Client: The target is a coil containing protein from Clostridia, possibly just one domain of it, and the binder is a nanobody.

Target sequence: MSRNEIEQKIRDLKTRLSCQESDIGDWKVAKCMEYSTLGLEAPYDFQELHEKRQAVRNEIDALEAELKIAPISEEEIA

Starting nanobody: DVQLQESGGGLVQAGGSLRLSCAASGSISSMKASGWWRQAPGKEREFVARIDRGGKTVLADSVKGRFTISIDSAENTLALQMNRLKPEDTAVYYCFAVDSDVYWGQGTQVTVSS

Predicted starting complex, target first:
Amino acid sequence: MSRNEIEQKIRDLKTRLSCQESDIGDWKVAKCMEYSTLGLEAPYDFQELHEKRQAVRNEIDALEAELKIAPISEEEIA
Amino acid sequence: DVQLQESGGGLVQAGGSLRLSCAASGSISSMKASGWWRQAPGKEREFVARIDRGGKTVLADSVKGRFTISIDSAENTLALQMNRLKPEDTAVYYCFAVDSDVYWGQGTQVTVSS
């Protein structure tokens, strides 16, 4: 992957964590927290949600690490 | 500070197999990413495979289905199993690990003869 492709993938993954339409978005976490605060049963499997989100965070970390080692055009350095 | 040392390179016939190992002085499984890059003579280095903190693997399209990357947590080693080797796989293979810093091994030569 080029650096631009890696960066685009990172943005897409971050959006998947924050987007209101995402099946693993921040909105689900917020809803689970609201229900917990009210003493209500969580509306989603919170452990499963955490695991899916953690996998995405791990992938973001790996792609950011790849940016540190991906070749940079020598023309851009000069 | 993590030190990486590759082993397992050598000369192999086309269609053969080879297993590279990378010994780490620190916890390899806790790295943001660890894996392998390779560089053939006169070419830019090429991504081969990585494994992330959650154990998810990504392989380059050119090696998918032939190579497998794994971590042995007990031995604290990263491995690359290379099957159905082709002359195009000839390169120096570098182990890497990334946390806040980037760590590289010295490289091991893999030569695939036809």
């Amino acid at each position: 992957m080029s650096r631009n492709e890696i960066e685009q993938k990172i943005r897409d993954l971050k959006t998947r964590l924050s987007c209101q339409e995402s099946d693993i978005g921040d909105w689900k976490v917020a809803k689970c927290m609201e229900y917990s605060t009210l003493g209500l049963e969580a509306p989603y499997d919170f452990q499963e949600l955490h695991e899916k989100r953690q996998a995405v965070r791990n992938e973001i970390d790996a792609l950011e690490a790849e940016l540190k080692i991906a070749p940079i055009s020598e023309e851009e350095i000069a | 500070d993590v030190q990486l040392q590759e082993s397992g390179g050598g000369l192999v016939q086309a269609g053969g197999s080879l297993r590279l190992s990378c010994a780490a002085s620190g916890s390899i499984s806790s790295m943001k990413a660890s894996g392998w890059w390779r560089q053939a003579p006169g070419k830019e280095r090429e991504f081969v495979a990585r494994i992330d903190r959650g154990g998810k693997t990504v392989l380059a399209d050119s090696v998918k289905g032939r190579f497998t990357i794994s971590i042995d947590s007990a031995e604290n080693t990263l491995a690359l199993q290379m099957n159905r080797l082709k002359p195009e796989d000839t390169a120096v293979y570098y182990c890497f690990a990334v946390d806040s810093d980037v760590y590289w091994g010295q490289g091991t030569q893999v030569t695939v003869s036809s």

How does this design sit on the target?

Consultant: The prediction finds no reliable placement for it. All structures and binding effects here come from calculation rather than experiment. Residues are numbered sequentially along each chain, without an antibody scheme. Each step mutates the parent sequence, meaning the best design so far.

Client: The first step is D52N, in the nanobody's CDR2. What happens?

Consultant: The modelled interaction gets much stronger, and this becomes the parent sequence. The nanobody now settles against a target helix, where its N52 rests on the target's N58 and hydrogen bonds to E59. Aspartate and asparagine are similar in shape, so the likely gain comes from replacing a charge that E59 would repel with an amide that can donate a hydrogen bond.

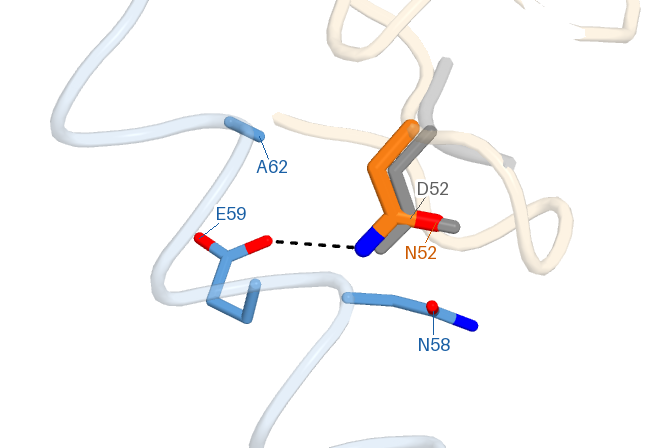
D52N beside the target's N58, E59 and A62, with the old side chain gray, the new one orange and target residues blue. These views use one predicted model apiece and draw its polar contacts as dashes; some don't hold up in repeat predictions, and the text doesn't count them.

Client: What about N52S at the same position?

Consultant: That makes the modelled interaction far weaker. The nanobody loses its defined placement, so removing the negative charge is evidently not enough. Serine may be too short to lie against the target's N58 while reaching E59. N52 stays.

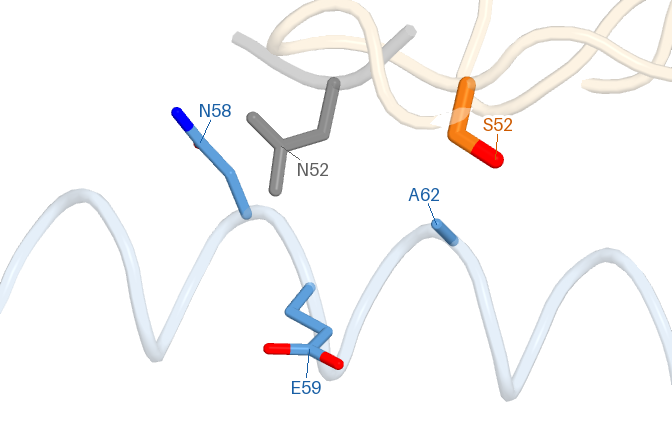
N52S with the target's N58, E59 and A62.

Client: Suppose we combine R53P and K56L in CDR2 with F96L in CDR3.

Consultant: Together they weaken the modelled interaction sharply. In the parent, R53 forms a salt bridge with the target's D61, K56 lies against its E59, and F96 meets its I69. The variant has no dependable binding position. It gives up positive charges beside acidic residues as well as an aromatic ring, but this step cannot apportion the blame.

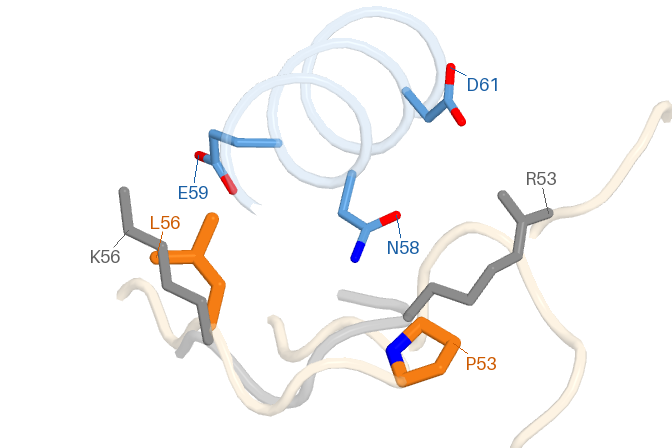
K56L and R53P overlaid on the parent's pose, near the target's N58, E59 and D61.

Client: And R53P by itself?

Consultant: Again the modelled interaction is much weaker, with no settled pose. Proline cannot replace the salt bridge to the target's D61, and its ring may also distort CDR2. This mutation alone is enough to cause such a loss, which leaves the effects of K56L and F96L unknown.

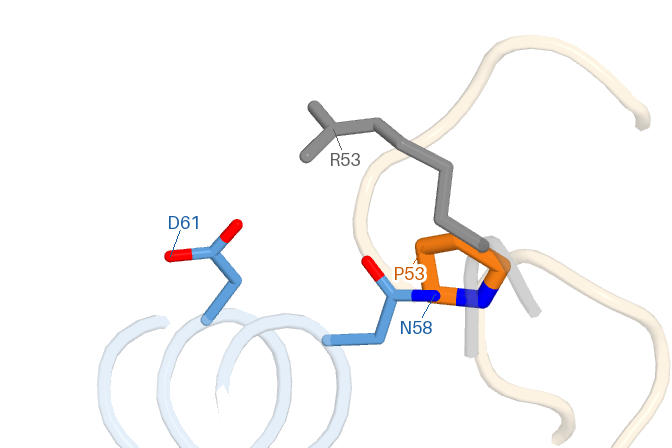
R53P with the target's N58 and D61.

Client: How does V98L in CDR3 fare?

Consultant: The modelled interaction weakens greatly. The parent's V98 sits against the target's A65, whereas the leucine variant finds no reliable placement. Both side chains are hydrophobic, so shape is the probable issue: valine branches right next to the backbone, and leucine branches one carbon farther out.

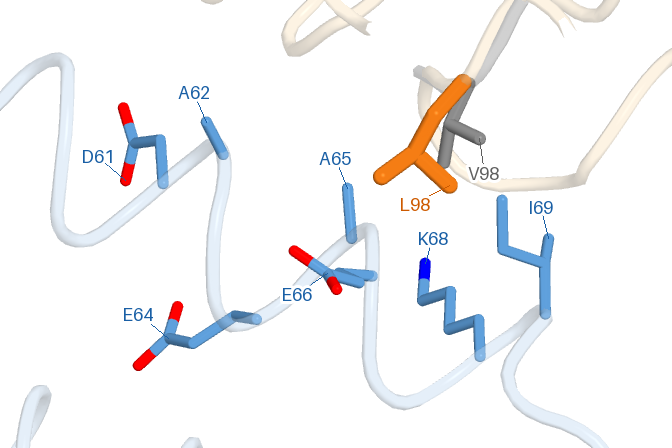
V98L overlaid on the parent's pose, among target residues including A65, K68 and I69.

Client: Next is a mutation in each CDR: S34T, N52I and V98I.

Consultant: This set leaves the modelled interaction far weaker. In the parent, S34 makes no consistent contact with the target, N52 engages the target's N58 and E59, and V98 meets its A65. The variant cannot be placed with confidence. Isoleucine cannot supply N52's side-chain hydrogen bond, which makes it a suspect, though the mutations are not separated here.

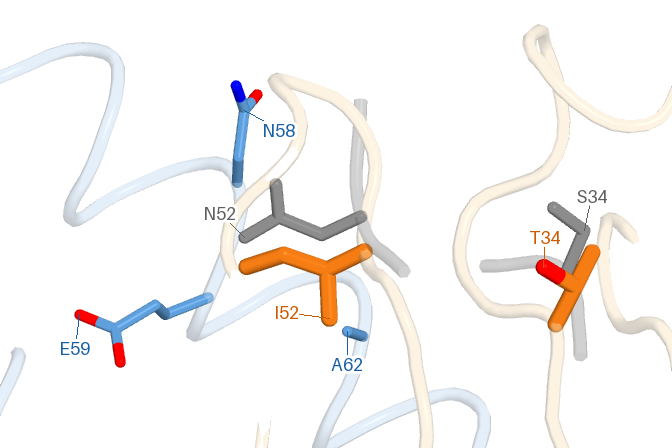
N52I and S34T, shown with the target's N58, E59 and A62.

Client: What does K32N do in CDR1?

Consultant: A much weaker modelled interaction follows. The nanobody's K32 lies along the target's D61, and with asparagine the pose becomes uncertain. Lysine's length and its positive charge near an acidic surface may both matter, even without a predicted salt bridge.

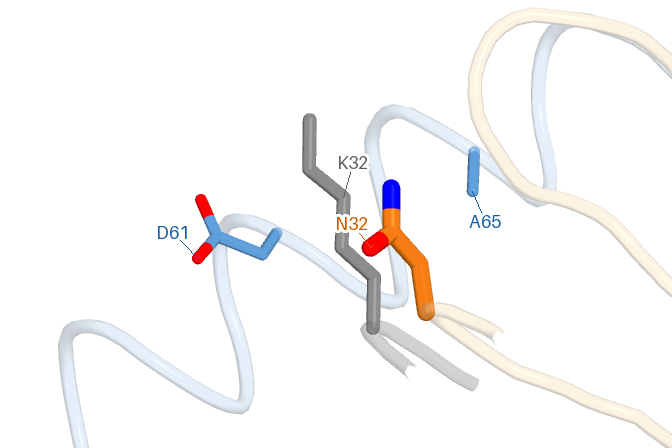
K32N with the target's D61 and A65.

Client: Back in CDR3, what about V98Y?

Consultant: With tyrosine, the modelled interaction gets far weaker. Valine's contact with the target's A65 gives way to no clear pose at all. An alanine on a helix lets a partner approach closely, and a large ring plausibly does not fit that gap.

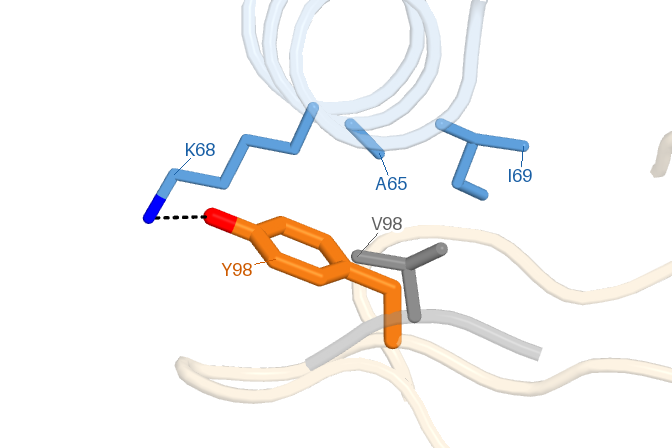
V98Y with the target's A65, K68 and I69.

Client: And R50Q in CDR2?

Consultant: It weakens the modelled interaction a great deal. The parent's R50 forms salt bridges with the target's E59 and E66, about two helical turns apart. Glutamine is shorter and neutral, so it presumably cannot tie those glutamates together, and the nanobody no longer docks reliably.

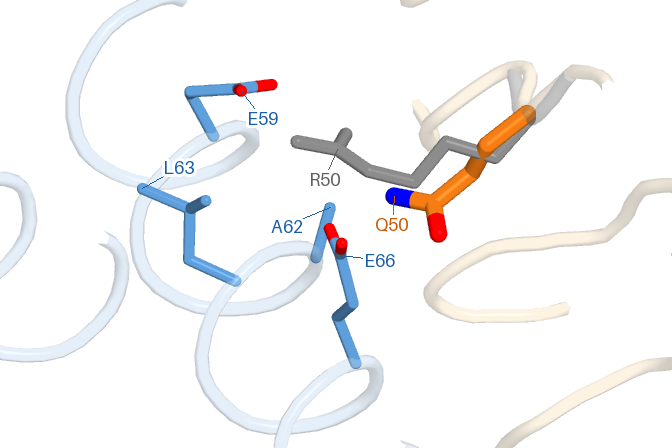
R50Q overlaid on the parent's pose, near the target's E59, A62, L63 and E66.

Client: What happens with V98I alone?

Consultant: The modelled interaction gets stronger, so V98I joins N52 in the parent sequence. I98 keeps valine's contact with the target's A65 and also reaches its I69. Elsewhere, the nanobody's R50 now lies against the target's E66, and its K56 gains a salt bridge to E59.

Isoleucine retains valine's early branch and adds one carbon, which may explain why it fits where leucine and tyrosine do not. The earlier loss with S34T, N52I and V98I therefore probably comes from one or both of the other mutations.

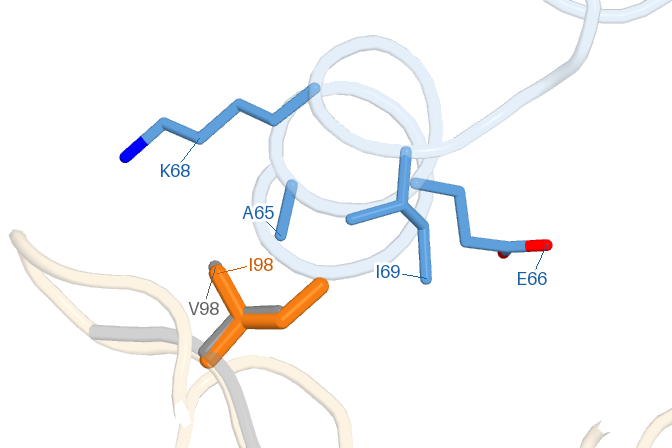
V98I with the target's A65, E66, K68 and I69.

Client: Now take R50W and G54D in CDR2, with D101S in CDR3.

Consultant: The modelled interaction comes out much weaker, and the placement is lost. In the parent, R50 bridges the target's E59 and E66, while G54 only grazes its N58 and D101 only grazes its K68. Losing arginine is the obvious suspect, given R50Q. However, G54D also adds negative charge near an acidic helix, and no mutation here is isolated.

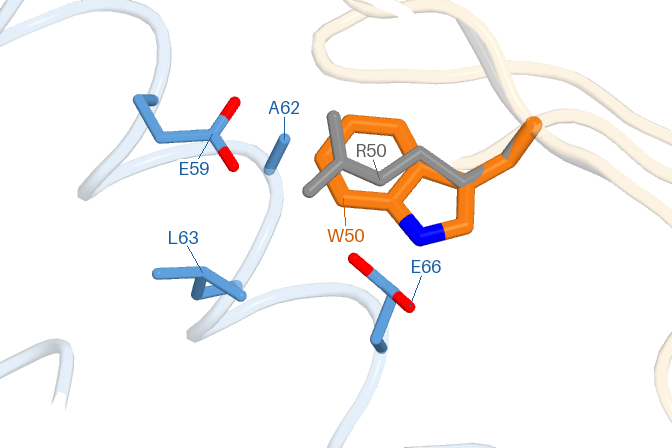
R50W overlaid on the parent's pose, near the target's E59, A62, L63 and E66.

Client: How about just D101N in CDR3?

Consultant: The modelled interaction is essentially unchanged, and the parent sequence stays as it is. The nanobody's D101 only brushes the target's K68, and N101 makes no lasting contact. The salt bridge from the nanobody's K56 to the target's E59 also disappears, without evident cost. Position 101 seems peripheral.

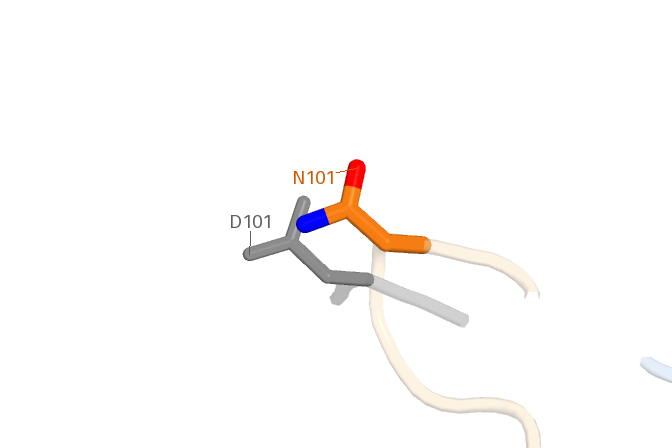
D101N, with no target residue close enough to be drawn.

Client: And D101N together with A33T in CDR1 and F96Y in CDR3?

Consultant: Here the modelled interaction strengthens, and all three mutations enter the parent sequence. T33 keeps alanine's contact with the target's A62, and now also touches and hydrogen bonds to E66. Y96 keeps phenylalanine's contact with the target's I69, and likewise touches and hydrogen bonds to E66. N101 just skims the target's K68, as aspartate does. Meanwhile, the nanobody's R50 loses its salt bridge to E66 but still lies against it.

Since D101N alone changes little, the gain probably comes from the new hydroxyl groups, which can donate hydrogen bonds to a glutamate. Their individual shares are unknown.

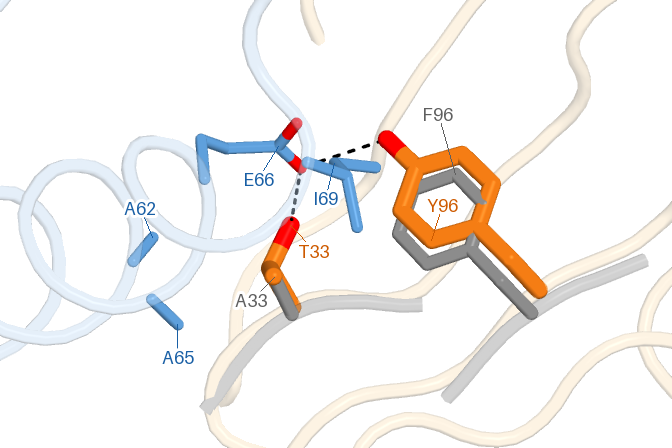
A33T and F96Y with the target's A62, A65, E66 and I69.

Client: What does R53N do in CDR2?

Consultant: It gives a weaker modelled interaction. Arginine's salt bridge to the target's D61 is replaced by only a glancing contact with the target's N58. As with proline, the missing positive charge is a likely cause. The loss is milder here, perhaps because asparagine is easier on the backbone or because this parent has more support elsewhere.

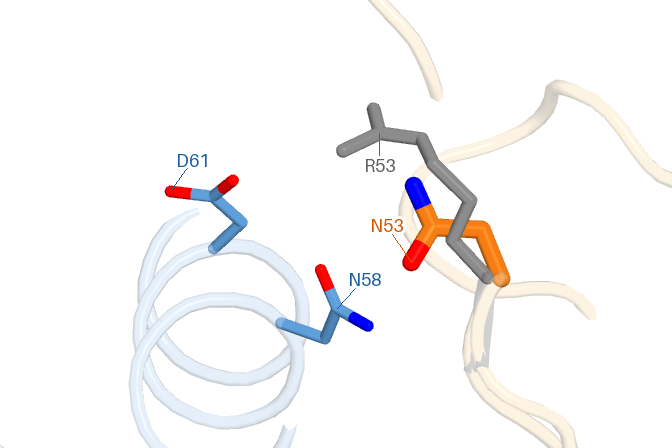
R53N with the target's N58 and D61.

Client: What about R50L on this parent?

Consultant: The modelled interaction becomes far weaker. R50 still forms a salt bridge with the target's E59 and rests against E66, and the leucine variant has no dependable pose. A short hydrophobic side chain seems a poor partner for those glutamates.

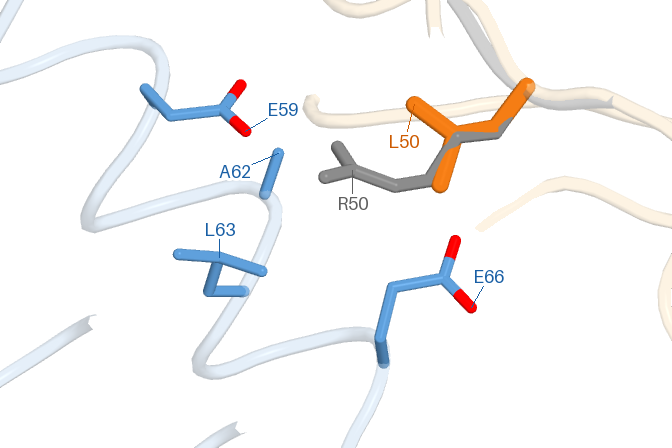
R50L overlaid on the parent's pose, near the target's E59, A62, L63 and E66.

Client: And R50K?

Consultant: Lysine also makes the modelled interaction much weaker. Although it keeps the positive charge, no reliable pose survives to preserve the contacts with the target's E59 and E66. Charge alone thus appears insufficient. Arginine's reach and its broad, flat guanidinium group may be what glutamine, tryptophan, leucine and lysine all lack.

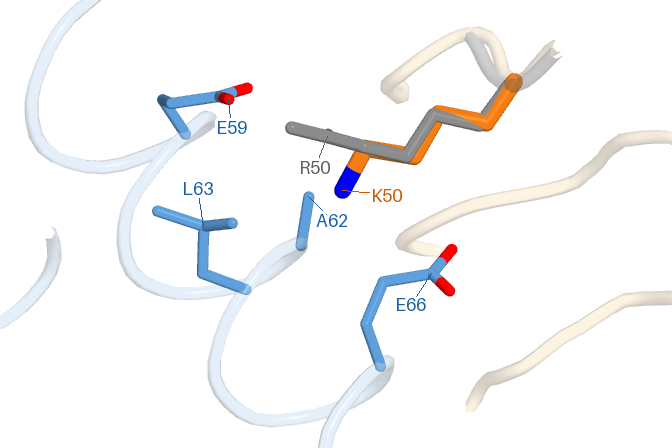
R50K overlaid on the parent's pose, near the target's E59, A62, L63 and E66.

Client: How do T33I, N52L and V102M, one in each CDR, fare together?

Consultant: They weaken the modelled interaction severely, leaving the pose unresolved. In the parent, T33 touches the target's A62 and hydrogen bonds to its E66, N52 touches its N58 and hydrogen bonds to its E59, and V102 sits against its K68 and I69. Replacing hydrogen bond donors with hydrocarbon beside glutamates is a plausible cause, but methionine's fit could contribute too.

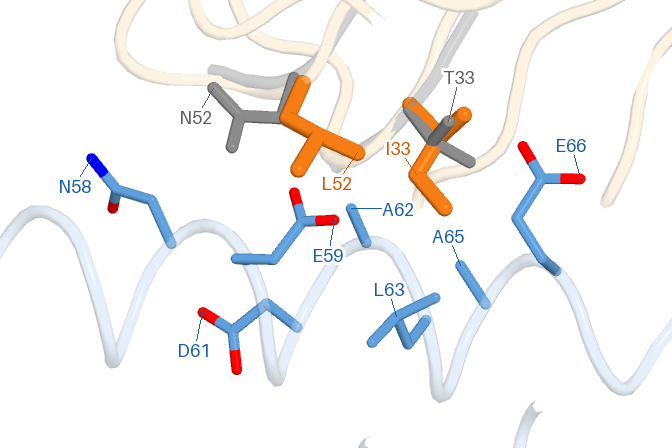
T33I and N52L overlaid on the parent's pose, near target residues including N58, E59, A62 and E66.

Client: Which design comes out best overall?

Consultant: The one carrying A33T, D52N, F96Y, V98I and D101N. Its modelled interaction is far stronger than the starting design's, although the predicted interface is only moderately confident.

Final nanobody: DVQLQESGGGLVQAGGSLRLSCAASGSISSMKTSGWWRQAPGKEREFVARINRGGKTVLADSVKGRFTISIDSAENTLALQMNRLKPEDTAVYYCYAIDSNVYWGQGTQVTVSS

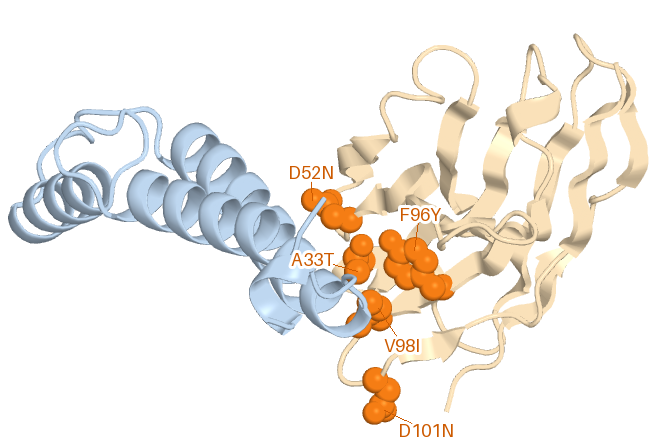
The whole final complex, with the target pale blue, the nanobody pale orange and side chains that differ from the start as orange spheres.

Client: So what does this target want from a binder?

Consultant: The predictions favor covering the target's helix from N58 to I69, with charged and polar partners along its acidic stretch. On the nanobody, that means arginine at 50 and asparagine at 52 for the target's E59, supported by lysine at 56. It also means arginine at 53 and lysine at 32 beside the target's D61. The target's E66 takes hydrogen bonds from threonine at 33 and tyrosine at 96, which are favored as a pair.

Around the target's A65 and I69, the predictions favor closely fitting hydrophobic side chains, especially isoleucine at nanobody position 98. The nanobody's V102 and its framework residues W37 and W104 also surround I69, with W37 reaching the target's loop residue P71. Backbone hydrogen bonds from the nanobody's D99 and S100 hold the target's K68, though these residues and the tryptophans are untested by mutation. Nanobody position 101 accepts aspartate or asparagine.

In the nanobody, the predictions argue against aspartate or serine at 52, leucine or tyrosine at 98, and trading away the basic side chains at 32, 50 and 53. At 50, even lysine is predicted to be no substitute for arginine.